Scientist: How does a binder grip a site where acidic and basic side chains crowd around a few nonpolar ones, beside a proline-rich loop? Burying a charge costs it contact with water, so shape and polarity both have to fit. The target is a Roadblock/LAMTOR2 domain-containing protein from Anopheles, and the binder is a nanobody, numbered sequentially rather than by an antibody scheme.

The target sequence is: MEEKPPSVPPPEPEPEPEDLHEKYIDHCFERIRNVRLVKQVIVMDERGYPVRSTISNEKESLTTAGLYASLKDKACYFLKSIDPADEFLMLRIKTCNNEAIVSTDPDHGLLYITVQVPE

The starting nanobody is: EVQLVESGGGLVQPGGSLRLSCAASGFIFGYSYMSWVRQAPGKGLEWIGRISYTGSIRYNPSLKSLVTISRDNSKNTLYLQMNSLRAEDTATYYCAKHAWVGGDPGYPGYEFDYWGQGTTVTVSS

This is the structural model for those sequences.
Amino acid sequence: MEEKPPSVPPPEPEPEPEDLHEKYIDHCFERIRNVRLVKQVIVMDERGYPVRSTISNEKESLTTAGLYASLKDKACYFLKSIDPADEFLMLRIKTCNNEAIVSTDPDHGLLYITVQVPE
Amino acid sequence: EVQLVESGGGLVQPGGSLRLSCAASGFIFGYSYMSWVRQAPGKGLEWIGRISYTGSIRYNPSLKSLVTISRDNSKNTLYLQMNSLRAEDTATYYCAKHAWVGGDPGYPGYEFDYWGQGTTVTVSS
């Protein structure tokens, strides 16, 4: 019989976590995911890791974040080739079914992926 | 294959100090949420604390003055420093990896998906 490590219900969390960066990320994530018509949100750090995601599977979230990060990198390269003083702020991709918005939060080192249904 | 290997346990005198280590492999340690949990002989499991990938720590309030959790992402290693040890701190100490939930930092001791085998600490004169 294989022994499994026990599952432990945690004690109640401390009421005041001190990580202001994590609190900021949680606040932004919750605000965006509660916007009307938003069906998908990914918050990723500057290395492209999905630190918050509405996609429950980690591998799928990592793959999706990577695709959007690639797109953003190409857009940034394009902008720098045209005007080296310019700064990427956002990219919108509108399809038949969705609008995906890739937007930056450079002061906090974050990138937001928001997918909305049209209209 | 995820592996967690605790070390550094042993016999220590009351009032002494001990540092436990947990060597991690098989996952992206630098983005993981990690916990220490202990089990005294004949007792249930007691959560000690959790450290986020940013280094933010939440402790069990009853143990906060006793312990310090840290991590070294370059060595894929989690640490537990224990000071002023008492006989009641005699236990098997486990490190545990939290299941990924999109990096939600809200609650210590989210469901753990992997555990180490534990290292035993005995506090006795």

Colleague: Both the structures and the effects on binding are computed, not measured. Each mutant is compared with the parent sequence, meaning the best design up to that point.

Scientist: In the binder's CDR3, Trp100 hydrogen-bonds to target Tyr49 and lies against Ser56, Asn57, Glu58 and Ser61, while Gly102 grazes target Ser53. Tell me plainly whether W100R/G102D helps or harms binding.

Colleague: It is predicted to harm it, and the mutant cannot be placed reliably on the target. Trading a broad ring for a charged chain may cost packing, but either mutation could be responsible.

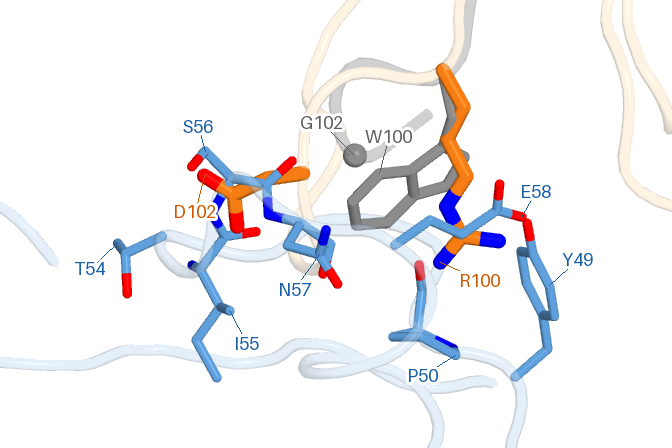
W100R/G102D laid onto the parent's pose near target Tyr49, Ser56 and Glu58, with old side chains gray, new ones orange and target residues blue. Each close-up shows one of several predicted models, with close polar atoms joined by dashes; the text counts only contacts that most of the models share.

Scientist: Would G102F alone, at that glycine beside target Ser53, help or hurt the interaction?

Colleague: Hurt, by the prediction, with no dependable binding arrangement. The loop may need glycine's small size or backbone freedom here.

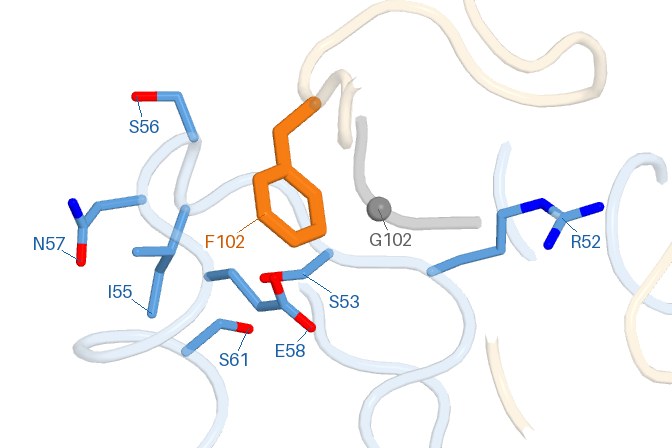
G102F laid onto the parent's pose, near target Arg52, Ser53 and Ile55.

Scientist: Binder Tyr53, in CDR2, rests against target Val51. What happens to affinity with Y53L?

Colleague: Predicted affinity falls. The new contacts are uncertain, but branched leucine may be a poor substitute for a flat ring with a hydroxyl.

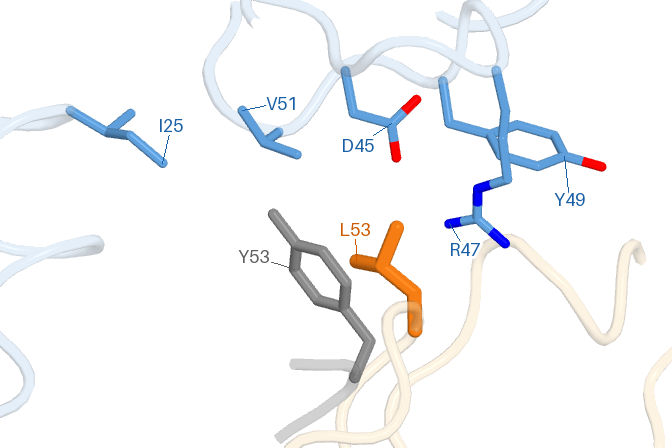
Y53L with target Ile25, Tyr49 and Val51.

Scientist: Ile28 in CDR1 only brushes target Tyr49. Would I28M hurt how the binder sticks?

Colleague: Yes, it's predicted to hurt, and no clear pose emerges. So light a contact doesn't explain the loss.

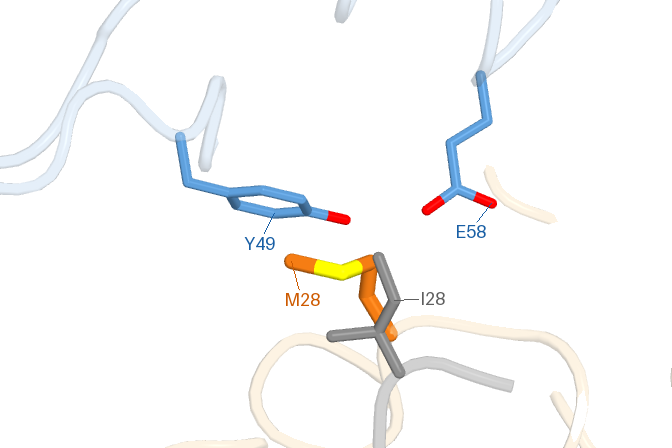
I28M with target Tyr49 and Glu58.

Scientist: Binder Arg58 in CDR2 skims target Glu14 and Pro17, and Trp100 sits against target Tyr49 and the stretch around Asn57. Does R58L/W100H help or harm binding?

Colleague: It harms computed binding and leaves the placement unresolved. Histidine's smaller, more polar ring may cover that patch poorly, though the lost arginine could also matter.

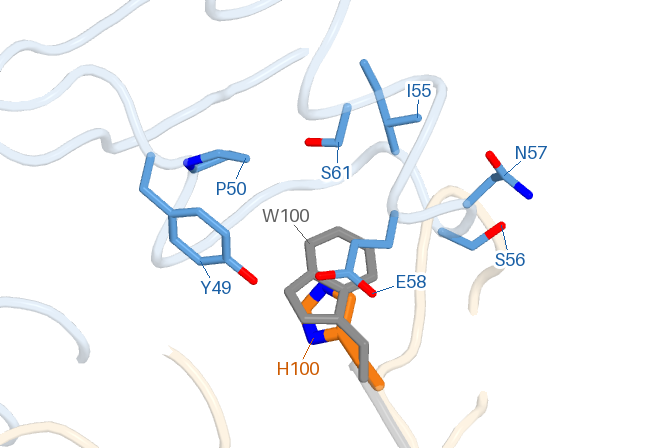
W100H laid onto the parent's pose, near target Tyr49, Asn57 and Ser61.

Scientist: Gly103 in CDR3 has no lasting contact with the target. Would G103D help or hurt?

Colleague: It is expected to hurt. There is no trustworthy pose to explain why, though aspartate adds charge and could restrict how the loop bends.

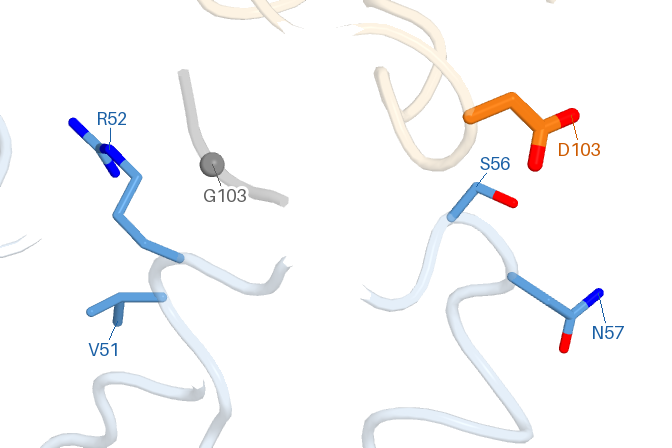
G103D laid onto the parent's pose, near target Val51, Arg52 and Asn57.

Scientist: W100F removes the ring nitrogen with which binder Trp100 can hydrogen-bond to target Tyr49. What happens to affinity?

Colleague: Predicted affinity rises, and this mutant becomes the parent sequence. Phe100 keeps the contacts with target Ser56, Asn57, Glu58 and Ser61 and adds Pro50. Target Arg33 also gains a salt bridge to binder Asp104 and a hydrogen bond to the backbone of binder Pro105. A compact, nonpolar ring apparently fits well enough to outweigh the lost bond.

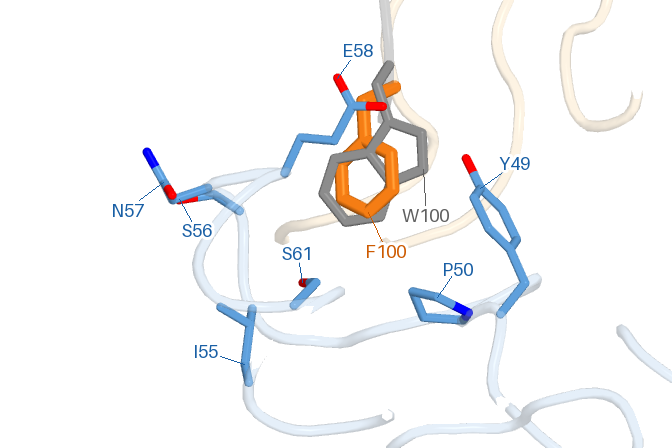
W100F with target Tyr49, Pro50, Asn57 and Glu58.

Scientist: Tyr31 in CDR1 hydrogen-bonds to target Asp45 and leans on Tyr49, and Ser52 in CDR2 hydrogen-bonds to target Glu22. Would Y31V/S52H hurt binding?

Colleague: Yes, it's predicted to hurt badly, with no settled arrangement. Valine cannot replace the hydroxyl, and histidine may be too bulky for serine's place, but their effects can't be separated.

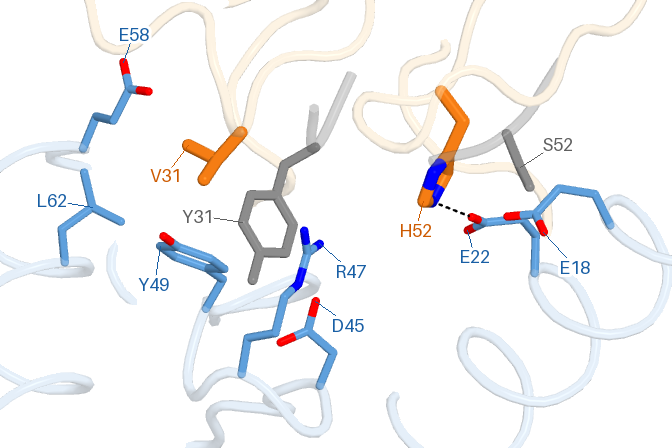
Y31V/S52H with target Glu22, Asp45 and Tyr49.

Scientist: Ala99 in CDR3 makes no consistent target contact. Tell me plainly whether A99P helps or harms.

Colleague: It helps predicted binding and joins the parent sequence. Pro99 has no stable contact either, but neighboring Phe100 now meets target Tyr49, while binder Ile28 loses touch with target Leu62. Proline restricts the backbone, so it may hold CDR3 in a useful shape.

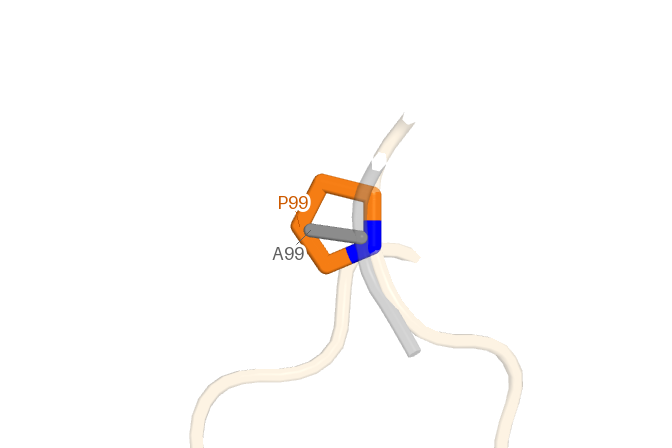
A99P, with no target residue close enough to be drawn.

Scientist: Binder Tyr31 now hydrogen-bonds to target Asp45 and Arg47 and touches Tyr49 and Val51. Val101 in CDR3 lies against target Arg52. What happens to affinity with Y31I/V101G?

Colleague: Modelled affinity rises, and both mutations are carried forward. The binder shifts, with Ile31 against target Tyr49, Pro50 and Val51, and Gly101 bonded backbone to backbone with target Ser53. The backbones of binder Ile28 and Gly30 gain hydrogen bonds to target Glu58 and Arg47, respectively. Framework contacts with target Val8 and Pro11 go, as does Phe100's with Tyr49. Nonpolar packing and a closer backbone approach may both contribute, so neither mutation gets sole credit.

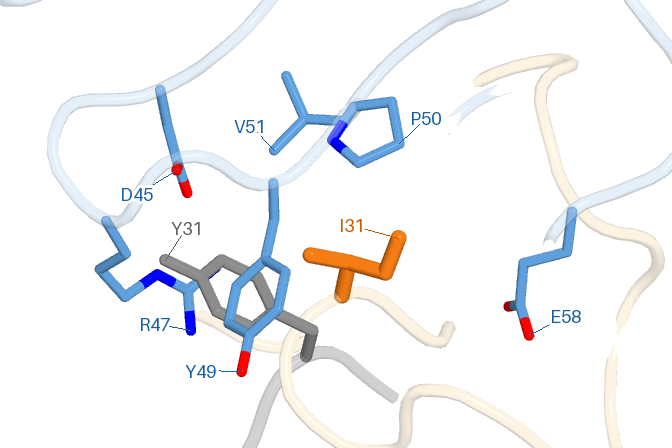
Y31I with target Tyr49, Pro50 and Val51.

Scientist: Glu111 in CDR3 has no regular partner on the target. Would E111D help or hurt?

Colleague: Neither, really, in the prediction, so the parent sequence stays. Asp111 also lacks a partner. Target Asp19 trades a hydrogen bond with binder Thr54 for one with binder Ser56 and a salt bridge with binder Arg58. Keeping the charge at a noncontacting position probably changes little.

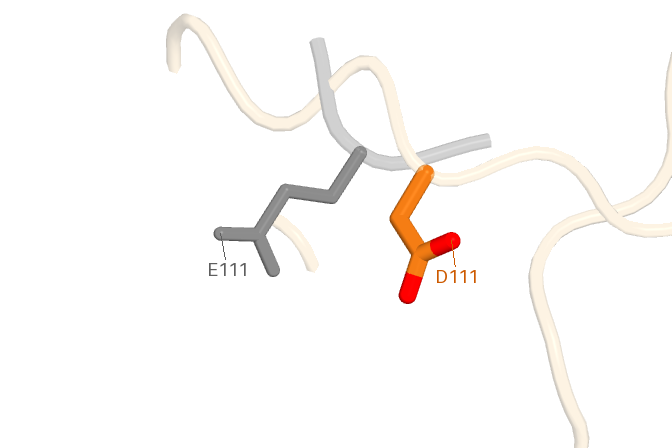
E111D, with no target residue near enough to show.

Scientist: Tyr33 in CDR1 hydrogen-bonds to target Glu22 and Arg52. Binder Tyr53 now bonds to that arginine too, while resting on target Val51. Would Y33F/Y53H hurt how the binder sticks?

Colleague: Yes, the predicted loss is large, and the pose becomes uncertain. Removing one hydroxyl and shortening the other side chain may together dismantle that polar network.

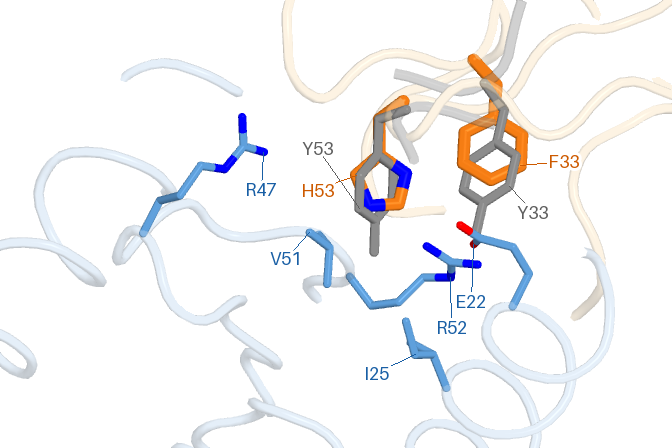
Y33F/Y53H with target Glu22, Val51 and Arg52.

Scientist: Binder Ser52 still hydrogen-bonds to target Glu22. Does S52D help or harm?

Colleague: It harms predicted binding severely. No reliable complex emerges, but the likely cause is that a hydrogen-bond donor becomes a negative charge near target Glu22 and Asp19.

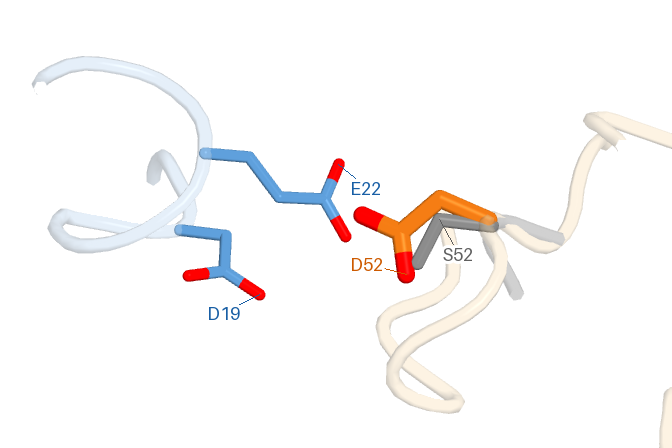
S52D laid onto the parent's pose, near target Asp19 and Glu22.

Scientist: Binder Ile28 now nestles against target Tyr49, Glu58 and Leu62, with its backbone bonded to Glu58. Would I28N help or hurt?

Colleague: It should hurt a great deal, according to the prediction, which finds no convincing placement. A polar amide probably suits this surface poorly. Since methionine also loses in the starting design, isoleucine's shape may matter alongside its nonpolar character.

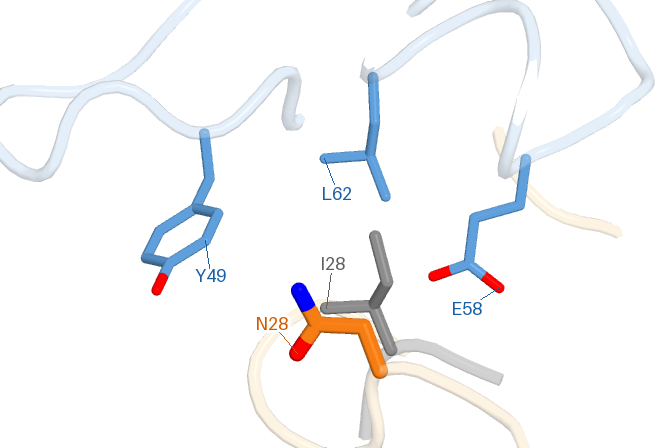
I28N with target Tyr49, Glu58 and Leu62.

Scientist: What happens to affinity with Y53H alone, replacing the binder tyrosine that meets target Val51 and Arg52?

Colleague: Computed affinity falls sharply, even with binder Tyr33 intact. The new contacts can't be assigned, but histidine may lack the reach to cover the valine and bond to the arginine at once.

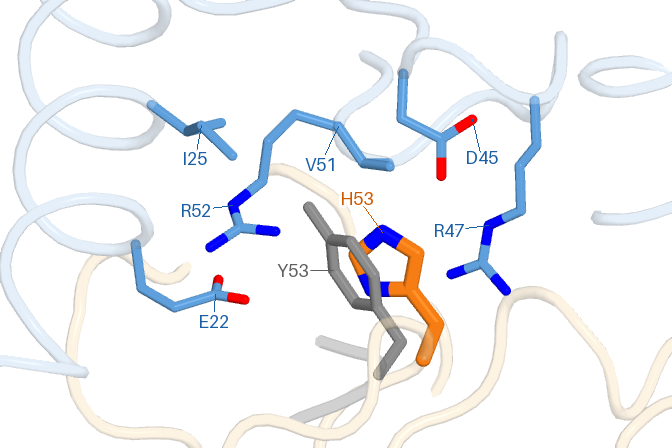
Y53H with target Ile25, Val51 and Arg52.

Scientist: Y53L/Y110L replaces that same tyrosine along with CDR3's Tyr110, which lies on target Pro10. Would it hurt binding?

Colleague: Yes, it's predicted to hurt greatly. In a shifted pose, Leu53 touches target Glu22 and Val51 without bonding to Arg52, and Leu110 only skims target Ser7, Val8 and Pro11. Binder Gly30, Ile31 and Phe100 lose their contacts with target Arg47, Val51 and Ser56, respectively. This fits a need for tyrosine at position 53, while position 110's share remains unclear.

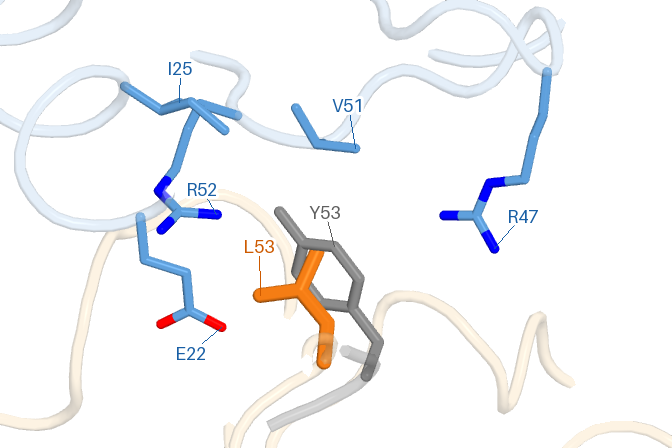
Y53L with target Glu22, Val51 and Arg52.

Scientist: Binder Ile31 covers target Tyr49, Pro50 and Val51. Tyr107 in CDR3 lies along target Glu12 and Pro13, hydrogen-bonding to the Glu12 backbone. Tell me plainly whether I31Y/Y107G helps or harms.

Colleague: It harms modelled binding. The pose shifts: Tyr31 regains its bond to target Asp45 and Phe100 again meets target Tyr49, but Gly107 makes no lasting contact. The bonds from binder Gly30 to target Arg47 and from binder Tyr53 to target Arg52 also go. Added bulk at 31, the missing ring at 107, or both could be responsible.

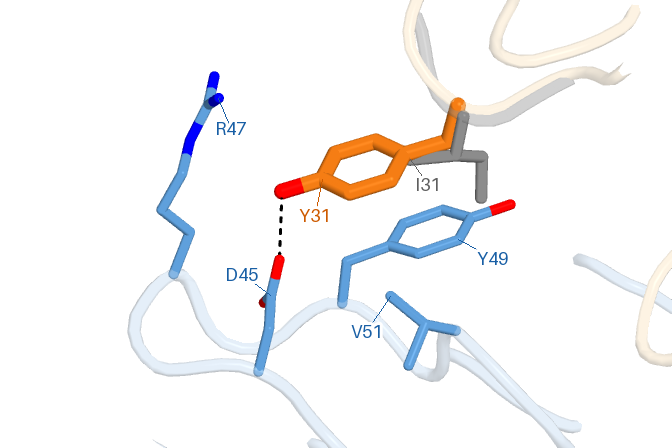
I31Y with the old binder laid onto the new pose, near target Asp45, Arg47, Tyr49 and Val51.

Scientist: Which design comes out best overall?

Colleague: The one carrying Y31I/A99P/W100F/V101G. Its predicted binding is far better than the starting nanobody's, with moderate confidence in the modelled interface.

Its sequence is: EVQLVESGGGLVQPGGSLRLSCAASGFIFGISYMSWVRQAPGKGLEWIGRISYTGSIRYNPSLKSLVTISRDNSKNTLYLQMNSLRAEDTATYYCAKHPFGGGDPGYPGYEFDYWGQGTTVTVSS

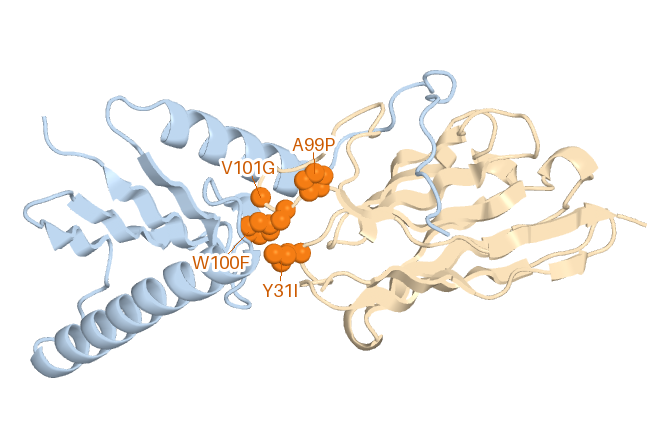
The whole final complex, with the target pale blue, the binder pale orange and side chains that differ from the start as orange spheres.

Scientist: So what does this target want from a binder?

Colleague: The predictions favor compact nonpolar side chains around target Tyr49 and Pro50: isoleucine at binder positions 28 and 31, and phenylalanine at 100. Around target Glu22 and Arg52, they favor neutral hydroxyl-bearing residues, namely binder Tyr33, Ser52, Tyr53 and Thr54, with the clearest evidence at 52 and 53. Binder Tyr107 and Tyr110 cover the target's proline-rich loop, though neither is tested alone. In CDR3, proline at 99 and glycines at 101 to 103 are favored, with the support for Gly101 shared with Ile31.

They argue against aspartate at binder position 52, leucine or histidine at 53, methionine or asparagine at 28, and added bulk or charge at 102 and 103. On the weaker evidence of paired mutations, arginine and histidine at 100 are also best avoided.